The target is a NUDIX hydrolase from Bacillales, one of a large enzyme family that typically cleaves nucleoside diphosphates linked to some other group. The binder is a minibinder of 66 residues.

Target: MERLKNRRREFSATVYVLSESRDSLMFVRRRKPPFIGSFLPPGGHLDENETPDEAALREVLEETGYPIKLLSAAQHEPLEDVVTALAAPLAIQLEPIDDEHDHIDFIYLGQVTGDSVELSEEEEGGVWLTVEQLDEQPMPESVRAAAKRILAGALNNY

Starting binder: GIYTDEIGDTLTLWLDPEDSDEELSEDGEDAFEYIFENAEDADGQNEKVLAFLRNFPRYVIRARRR

The predicted pose of the binder on its target:
Amino acid sequence: MERLKNRRREFSATVYVLSESRDSLMFVRRRKPPFIGSFLPPGGHLDENETPDEAALREVLEETGYPIKLLSAAQHEPLEDVVTALAAPLAIQLEPIDDEHDHIDFIYLGQVTGDSVELSEEEEGGVWLTVEQLDEQPMPESVRAAAKRILAGALNNY
Amino acid sequence: GIYTDEIGDTLTLWLDPEDSDEELSEDGEDAFEYIFENAEDADGQNEKVLAFLRNFPRYVIRARRR
Repeated sequence: MERLKNRRREFSATVYVLSESRDSLMFVRRRKPPFIGSFLPPGGHLDENETPDEAALREVLEETGYPIKLLSAAQHEPLEDVVTALAAPLAIQLEPIDDEHDHIDFIYLGQVTGDSVELSEEEEGGVWLTVEQLDEQPMPESVRAAAKRILAGALNNY
Repeated sequence: GIYTDEIGDTLTLWLDPEDSDEELSEDGEDAFEYIFENAEDADGQNEKVLAFLRNFPRYVIRARRR
């Protein structure tokens, strides 16, 4: 694990966002090289002093226009005696981004709570993908596998 | 479970009850410690995040044990 020495490490949040009916997940298309058109869940860096769940809500709203709630399954109860009561993520990921830095990414499950709002001119908004569409679209294999697992109902207790 | 993507360098700790009600395997404990140590080196300004990470296994106990 020595390859992480002398690299910047930044926190980020990513959200798998379920539709109201839970039959699709929200994705955003990558607009920058090297792979334009690849689908990723919405997400981004934490702002200073931001918690991962705050970043998750903010990033989804910014990128897709949708307000969401984060889902905690009955088996994933928040620790209410912690100074900050935070939603429990599905996963934490250490991900090399390039030769100079890594992300420590907090991965959440969420669900839309309302209609989309106006986006800035720079944002294309989100795209809803069903389980059948996951095999039809370019995306990282780890993302595809997670999305399929979520849509197959492995996390229905949320 | 823990998996890497095809580039071989991404480490993911999924907190999923599907694996076991038992304690984390030695490999699972090593993966968590590695992520936490990297988080401690990342940014001293992120004390809220570090406090969250210290308690993270308790948030998803069903999947990973306590």

Every structure and every outcome below was computed by a model; nothing was measured at the bench.

The site is a mixed surface. One target strand, running from Leu90 to Pro96, offers its backbone for pairing. Around it lie greasy residues, including Phe11, Leu86, Pro89 and Phe106, while charge comes from Arg8, Arg9, Glu10 and Glu54. In the starting design, the binder's second strand pairs with the target strand through Leu11, Leu13 and Leu15, whose backbones hydrogen-bond with the target's Leu94, Ile92 and Leu90. The binder's first helix lies near the target's Arg9 and Leu94, and its second helix covers much of the greasy patch. Each variant was built on the incumbent, the best design up to that point.

The first variant put asparagine in place of Leu11, glutamine in place of Phe52 and asparagine in place of Arg62. It was much less likely to bind, by the model, and the starting design stayed the incumbent. Leu11 is in the pairing strand, and Phe52, on the second helix, had covered the target's Leu86, Pro89 and Phe106; Arg62 had no steady contact. The variant's own pose was too uncertain to read. Polar asparagine may suit the strand less well than greasy leucine.

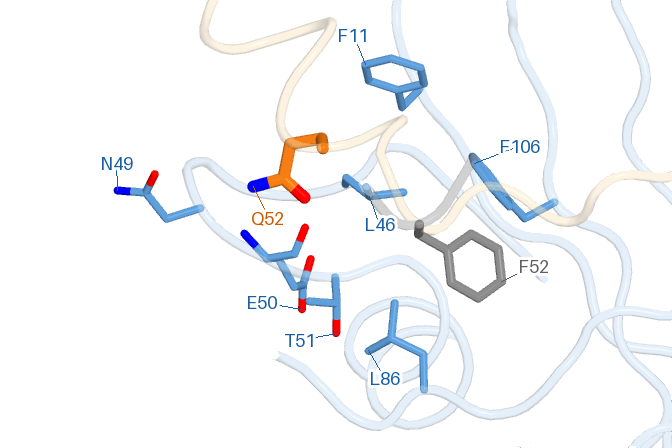
Glutamine in place of the binder's Phe52, laid onto the earlier design's pose near the target's Leu86 and Phe106, with the old side chain gray, the new one orange and target residues blue. These views use one predicted model apiece and draw its polar contacts as dashes; the text follows the consensus of the predictions, so the two can differ.

Next came methionine in place of Leu13 and histidine in place of Leu53. The pair was predicted to be harmful, and the incumbent stayed. Leu13 had paired its backbone with the target's Ile92, while Leu53, on the second helix, had rested against the target's Phe106. The new contacts could not be modelled reliably. Histidine is more polar than leucine, which is probably a poorer match for Phe106.

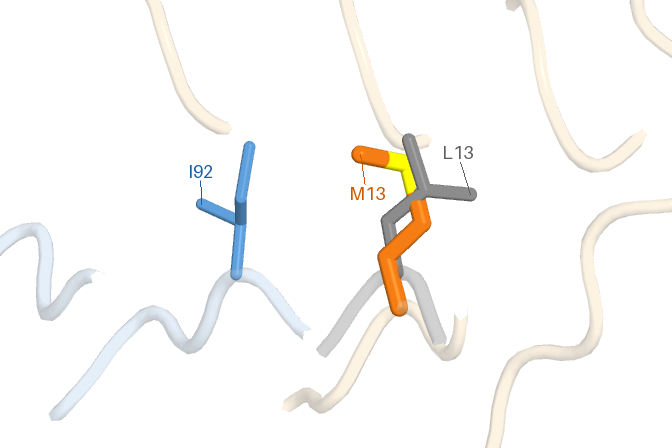
Methionine in place of the binder's Leu13, near the target's Ile92.

Another variant carried phenylalanine in place of both Leu11 and Tyr59. The model judged it much less likely to bind, so it was dropped. Tyr59, in the loop after the second helix, had touched the target's Leu79 and Ala88; phenylalanine keeps the ring but loses the hydroxyl. Again no trustworthy pose emerged. The extra bulk of phenylalanine at position 11 may be part of the problem.

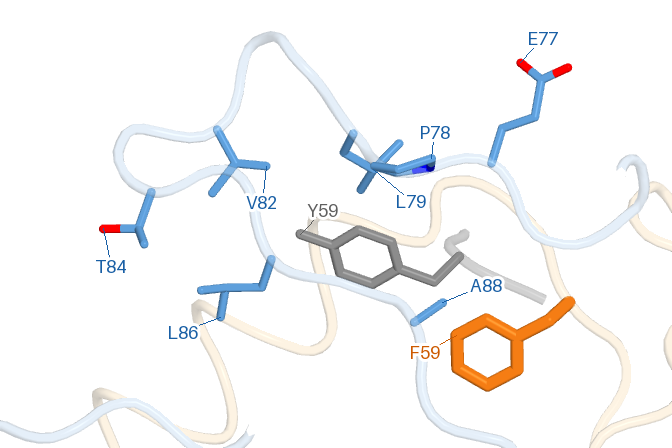
Phenylalanine in place of the binder's Tyr59, laid onto the earlier design's pose near the target's Leu79 and Ala88.

Glutamate in place of Tyr34, alanine in place of Asn38 and isoleucine in place of Leu53 were then tried together. This variant was more likely to bind, by the model, and became the incumbent. On the first helix, Tyr34 had contacted the target's Met1 and Leu94, whereas Glu34 only grazed Leu94. Ala38 gave up a hydrogen bond to the target's Arg9 but still lay against Arg9 and Leu94. Ile53 kept Phe106. The binder also shifted, bringing Gln45 against the target's Phe11. These contacts, with several losses among them, don't explain the gain.

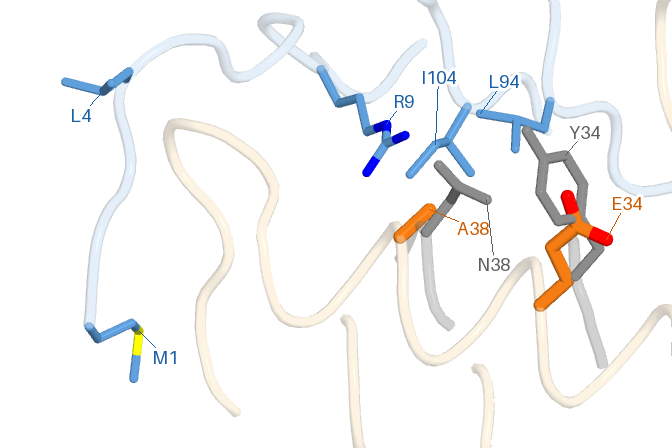
Glutamate in place of Tyr34 and alanine in place of Asn38 on the binder, near the target's Met1, Arg9 and Leu94.

On that background, arginine replaced Lys48 and threonine replaced Phe52. The two were predicted to be helpful together, and the variant became the incumbent. Lys48, at the start of the second helix, had only rested on the target's Thr51. Arg48 kept that contact, hydrogen-bonded through its side chain to the backbone of the target's Asn49, and formed a salt bridge with Glu54. The binder's Thr52 lost the target's Leu86 but held Pro89 and Phe106 and reached Pro52. The opposite charges of Arg48 and Glu54 probably helped.

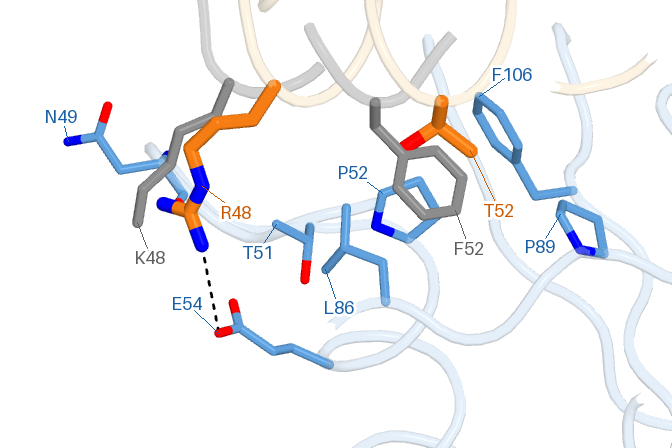
Threonine in place of Phe52 and arginine in place of Lys48 on the binder, near the target's Glu54, Pro89 and Phe106.

Four replacements followed: arginine for Ala38, isoleucine for Val49, valine for Thr52 and alanine for Ile53. The result was much less likely to bind, by the model, and the incumbent held. Arg38 gained a salt bridge with the target's Asp102 but sat close to the target's Arg7. Ile49 kept its greasy contacts, Val52 swapped Pro52, Pro89 and Phe106 for Val82 and Leu86, and Ala53 lost Ile92. Asp43 also lost its backbone pairing with the target's Arg9. Like charges at Arg38 and Arg7 may have contributed.

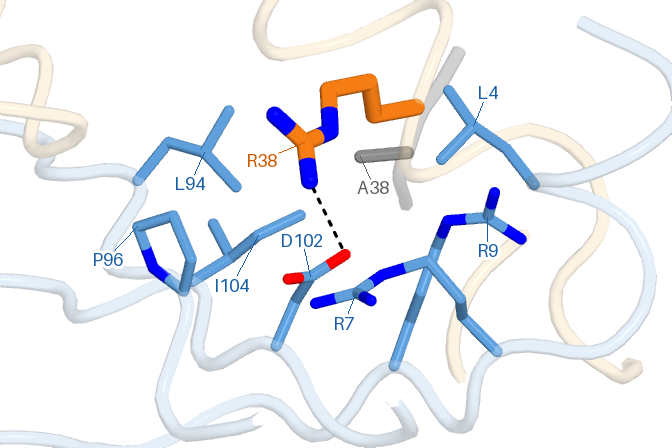
Arginine in place of the binder's Ala38, near the target's Arg7, Arg9 and Asp102.

Glycine in place of Ala38 and glutamate in place of Gln45 made up the next variant. They were predicted to be very harmful, and the incumbent remained. Ala38 had lain against the target's Arg9 and Leu94, and Gln45, in the loop between the helices, against Phe11. No reliable pose replaced those contacts. Glycine has no side chain to cover Arg9 and Leu94, a plausible part of the cost.

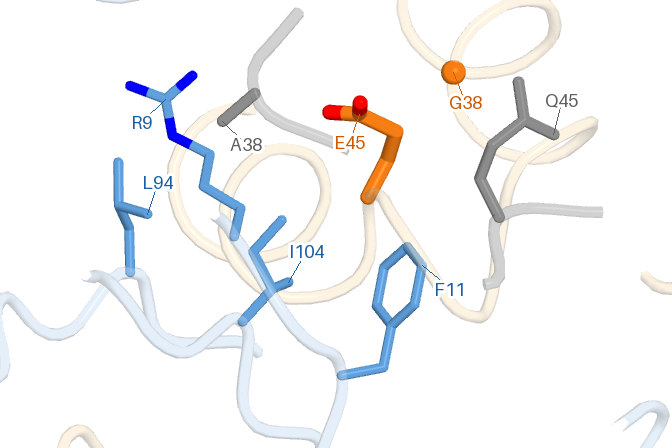
Glycine in place of Ala38 and glutamate in place of Gln45 on the binder, laid onto the earlier design's pose near the target's Arg9, Phe11 and Leu94.

A further variant placed threonine at Asp43, phenylalanine at Arg48, phenylalanine at Tyr59 and valine at Arg65. By the model it was less likely to bind, and it was not kept. Asp43 had formed a salt bridge with the target's Arg8, and Arg48 one with Glu54; both disappeared. Phe59 still touched Ala74 and Ala88, gaining Ala87 and Pro89 but losing Gln75 and Val83. Val65 did little. Losing two pairs of opposite charges is the likeliest reason.

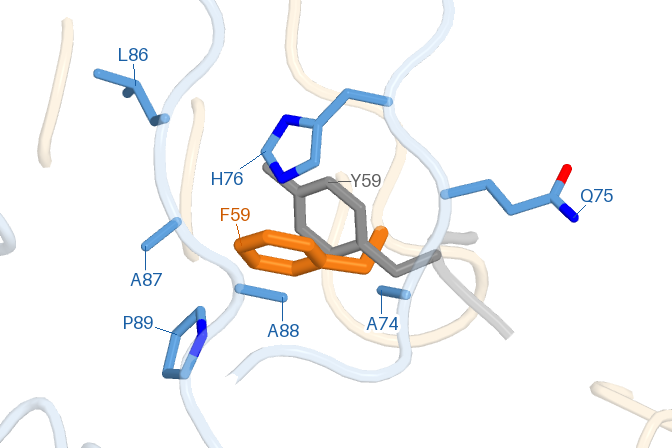
Phenylalanine in place of the binder's Tyr59, near the target's Ala74, Ala88 and Pro89.

Then came arginine in place of Leu15, valine in place of Ala38, lysine in place of Phe56 and glutamate in place of Val60. The model rated this variant much less likely to bind, leaving the incumbent in place. Leu15 had paired its backbone with the target's Leu90, and Phe56, on the second helix, had covered Pro89, Leu90, Ala91 and Ile92. Val60 had no steady contact. The new pose was unreliable, but charged lysine is presumably a poor stand-in for an aromatic ring on that greasy stretch.

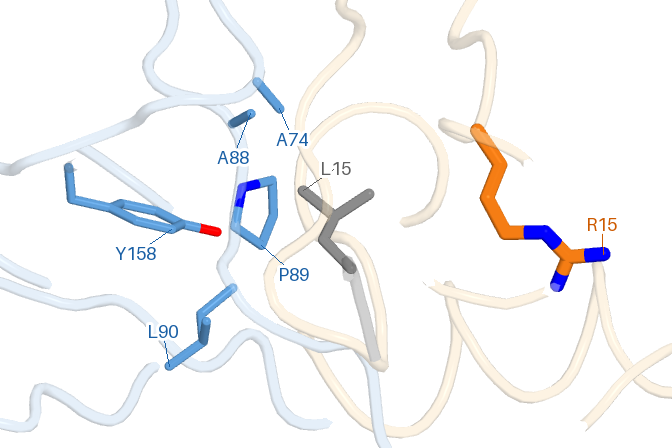
Arginine in place of the binder's Leu15, laid onto the earlier design's pose near the target's Pro89 and Leu90.

Isoleucine in place of Glu6, isoleucine in place of Leu11, threonine in place of Gly28 and alanine in place of Gln45 were tested next. Together they were predicted to be helpful, and the variant became the incumbent. Ile11 kept the backbone pairing with the target's Leu94, and the smaller Ala45 still met Phe11. Positions 6 and 28 touched nothing steadily before or after. The contacts are nearly unchanged, so they don't account for the improvement.

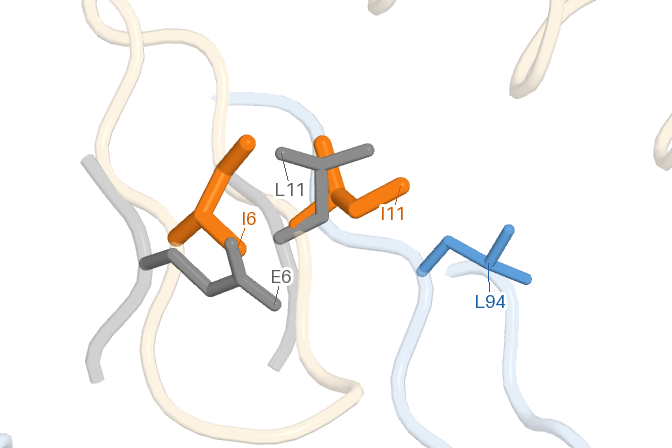
Isoleucine in place of Leu11 and of Glu6 on the binder, near the target's Leu94.

Aspartate in place of Glu18, proline in place of Glu47 and valine in place of Pro57 proved harmless in the prediction, with no real change, so the incumbent stayed. Position 18, in a loop, had only grazed the target's Ala154 and Asn157, and Asp18 grazed Asn157 alone. The other two sites had no steady contact either way, which fits the flat result.

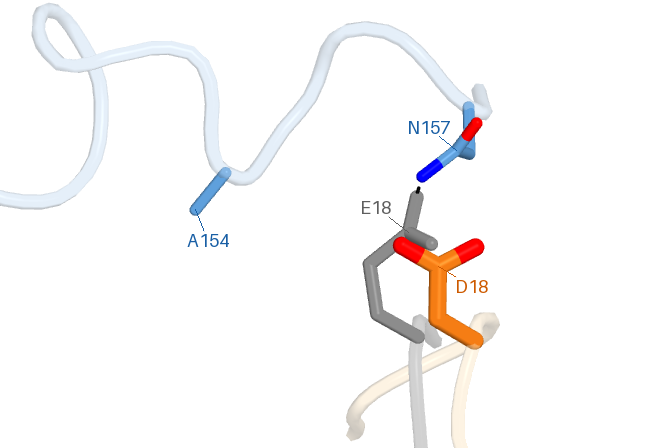
Aspartate in place of the binder's Glu18, near the target's Ala154 and Asn157.

Aspartate in place of Leu13 and methionine in place of Ala45 were paired next. The variant was much less likely to bind, by the model, and was set aside. Asp13 lost the backbone pairing with the target's Ile92, and the neighboring Thr10 lost Gln93 and Glu95 as the binder shifted. Met45 still reached Phe11. A negative charge in place of greasy leucine probably sits badly in this strand.

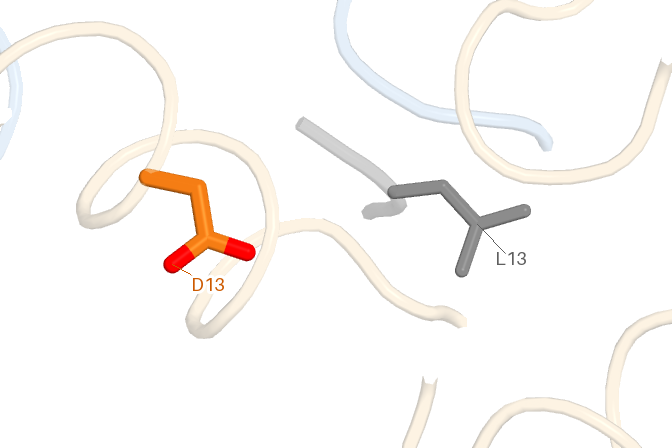
Aspartate in place of the binder's Leu13, with the old binder laid onto the new pose and no target residue close enough to be drawn.

Glutamate in place of Asp5 and threonine in place of Ser20 came next. This variant was more likely to bind, by the model, and became the incumbent. Position 5 is in the binder's first strand and position 20 in a loop; neither touched the target steadily before or after. Both changes are chemically mild, and the contacts offer no explanation.

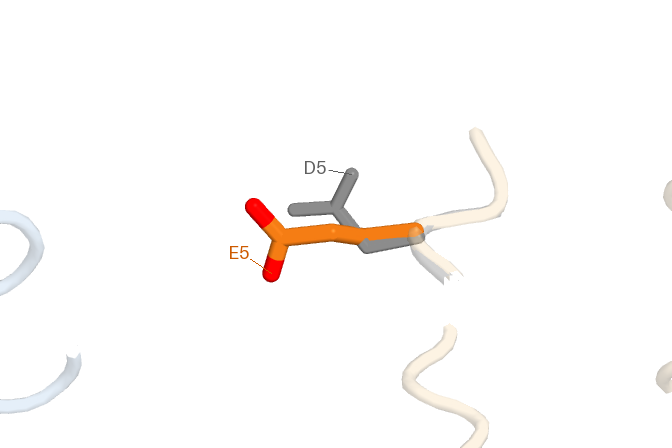
Glutamate in place of the binder's Asp5, with no target residue close enough to be drawn.

Tyrosine in place of Leu13 and isoleucine in place of Ala38 followed. They were predicted to be very harmful, and the incumbent stood. Tyr13 kept its backbone pairing with the target's Ile92, but Ile38 held only Arg9 and lost Leu94. Elsewhere, Ile53 let go of Ile92. Both new side chains are larger than the old ones, and may not have fitted.

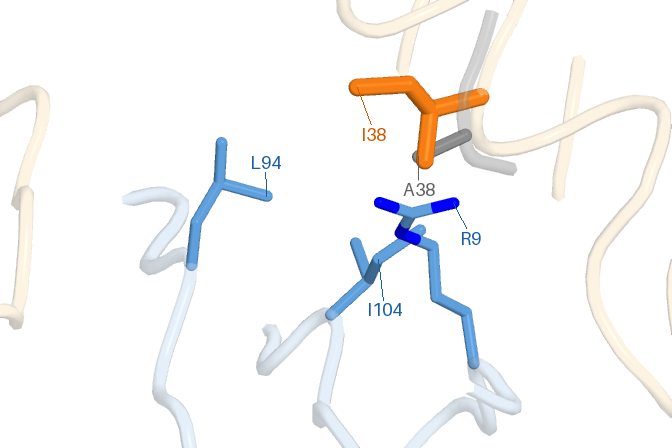
Isoleucine in place of the binder's Ala38, near the target's Arg9 and Leu94.

Proline in place of Ile11 and glycine in place of Ala45 formed the next variant. By the model it was much less likely to bind, and it was rejected. Pro11 still paired with the target's Leu94, yet Gly45 no longer met Phe11, and Asp43 lost its backbone pairing with Arg9. Having no side chain, glycine leaves Phe11 less covered, which may explain some of the loss.

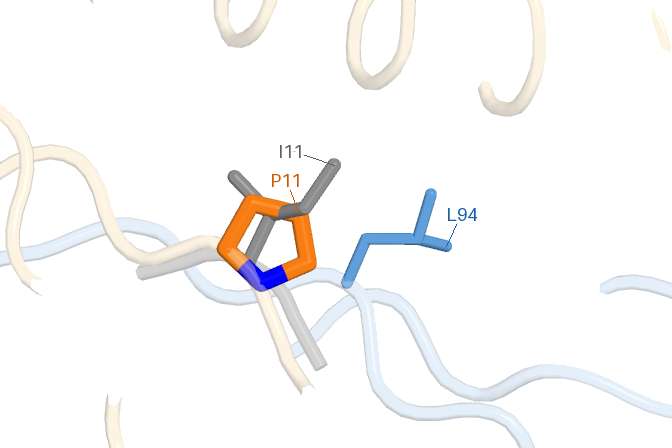
Proline in place of the binder's Ile11, near the target's Leu94.

The last variant combined valine in place of Leu15, methionine in place of Glu18, proline in place of Ala45 and leucine in place of Ile61. It was predicted to be harmful, so the incumbent stayed. Val15 kept its backbone pairing with the target's Leu90 and even added side-chain contact. However, Pro45 lost Phe11, Leu61 lost Ala73, and Asp43 again lost Arg9. Those lost contacts are the plausible cause.

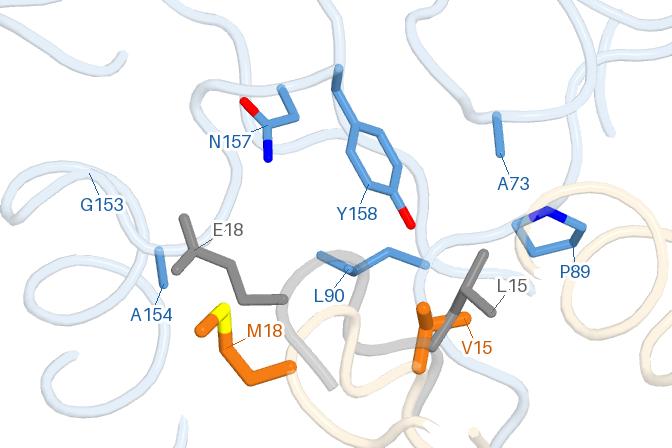
Valine in place of Leu15 and methionine in place of Glu18 on the binder, near the target's Leu90, Ala154 and Asn157.

The overall best was therefore the variant that brought in Glu5 and Thr20, on top of the replacements kept earlier. The model rated it far more likely to bind than the starting design.

Final binder: GIYTEIIGDTITLWLDPEDTDEELSEDTEDAFEEIFEAAEDADGANERVLATIRNFPRYVIRARRR

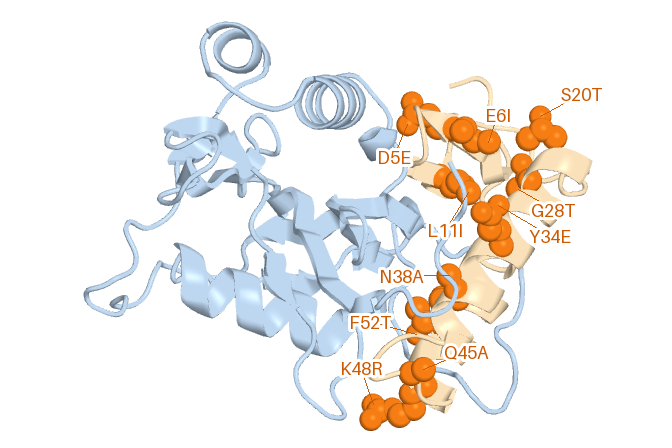
The whole final complex, with the target pale blue, the binder pale orange and the side chains that differ from the start shown as orange spheres.

What does this target want from a binder? The predictions favor a strand that pairs with the target's Leu90, Ile92 and Leu94, carrying greasy side chains of the right size: isoleucine or leucine at 11, leucine at 13 and 15. Every other residue tried at these three positions belonged to a losing variant, whether polar, charged, bulkier or, at 15, merely smaller.

On the first helix, the predictions favor a small alanine at 38 against Arg9 and Leu94; glycine, valine, isoleucine and arginine all came with losses. Alanine also looks best at 45, against Phe11. Nearby, Asp43 is worth keeping for its pairing with Arg9.

On the second helix, they favor arginine at 48, facing Glu54, with threonine at 52, isoleucine at 53 and an aromatic phenylalanine at 56 over the greasy patch. Tyrosine at 59 is the safer choice, since both variants with phenylalanine there fared worse.

What to avoid is charge in the pairing strand, positive charge near Arg7, and the loss of cover over Phe11. Every variant bundled several replacements, so these lessons are leanings, not proofs for single residues. Some gains, such as those with Glu5 and Thr20, came without any contact to explain them.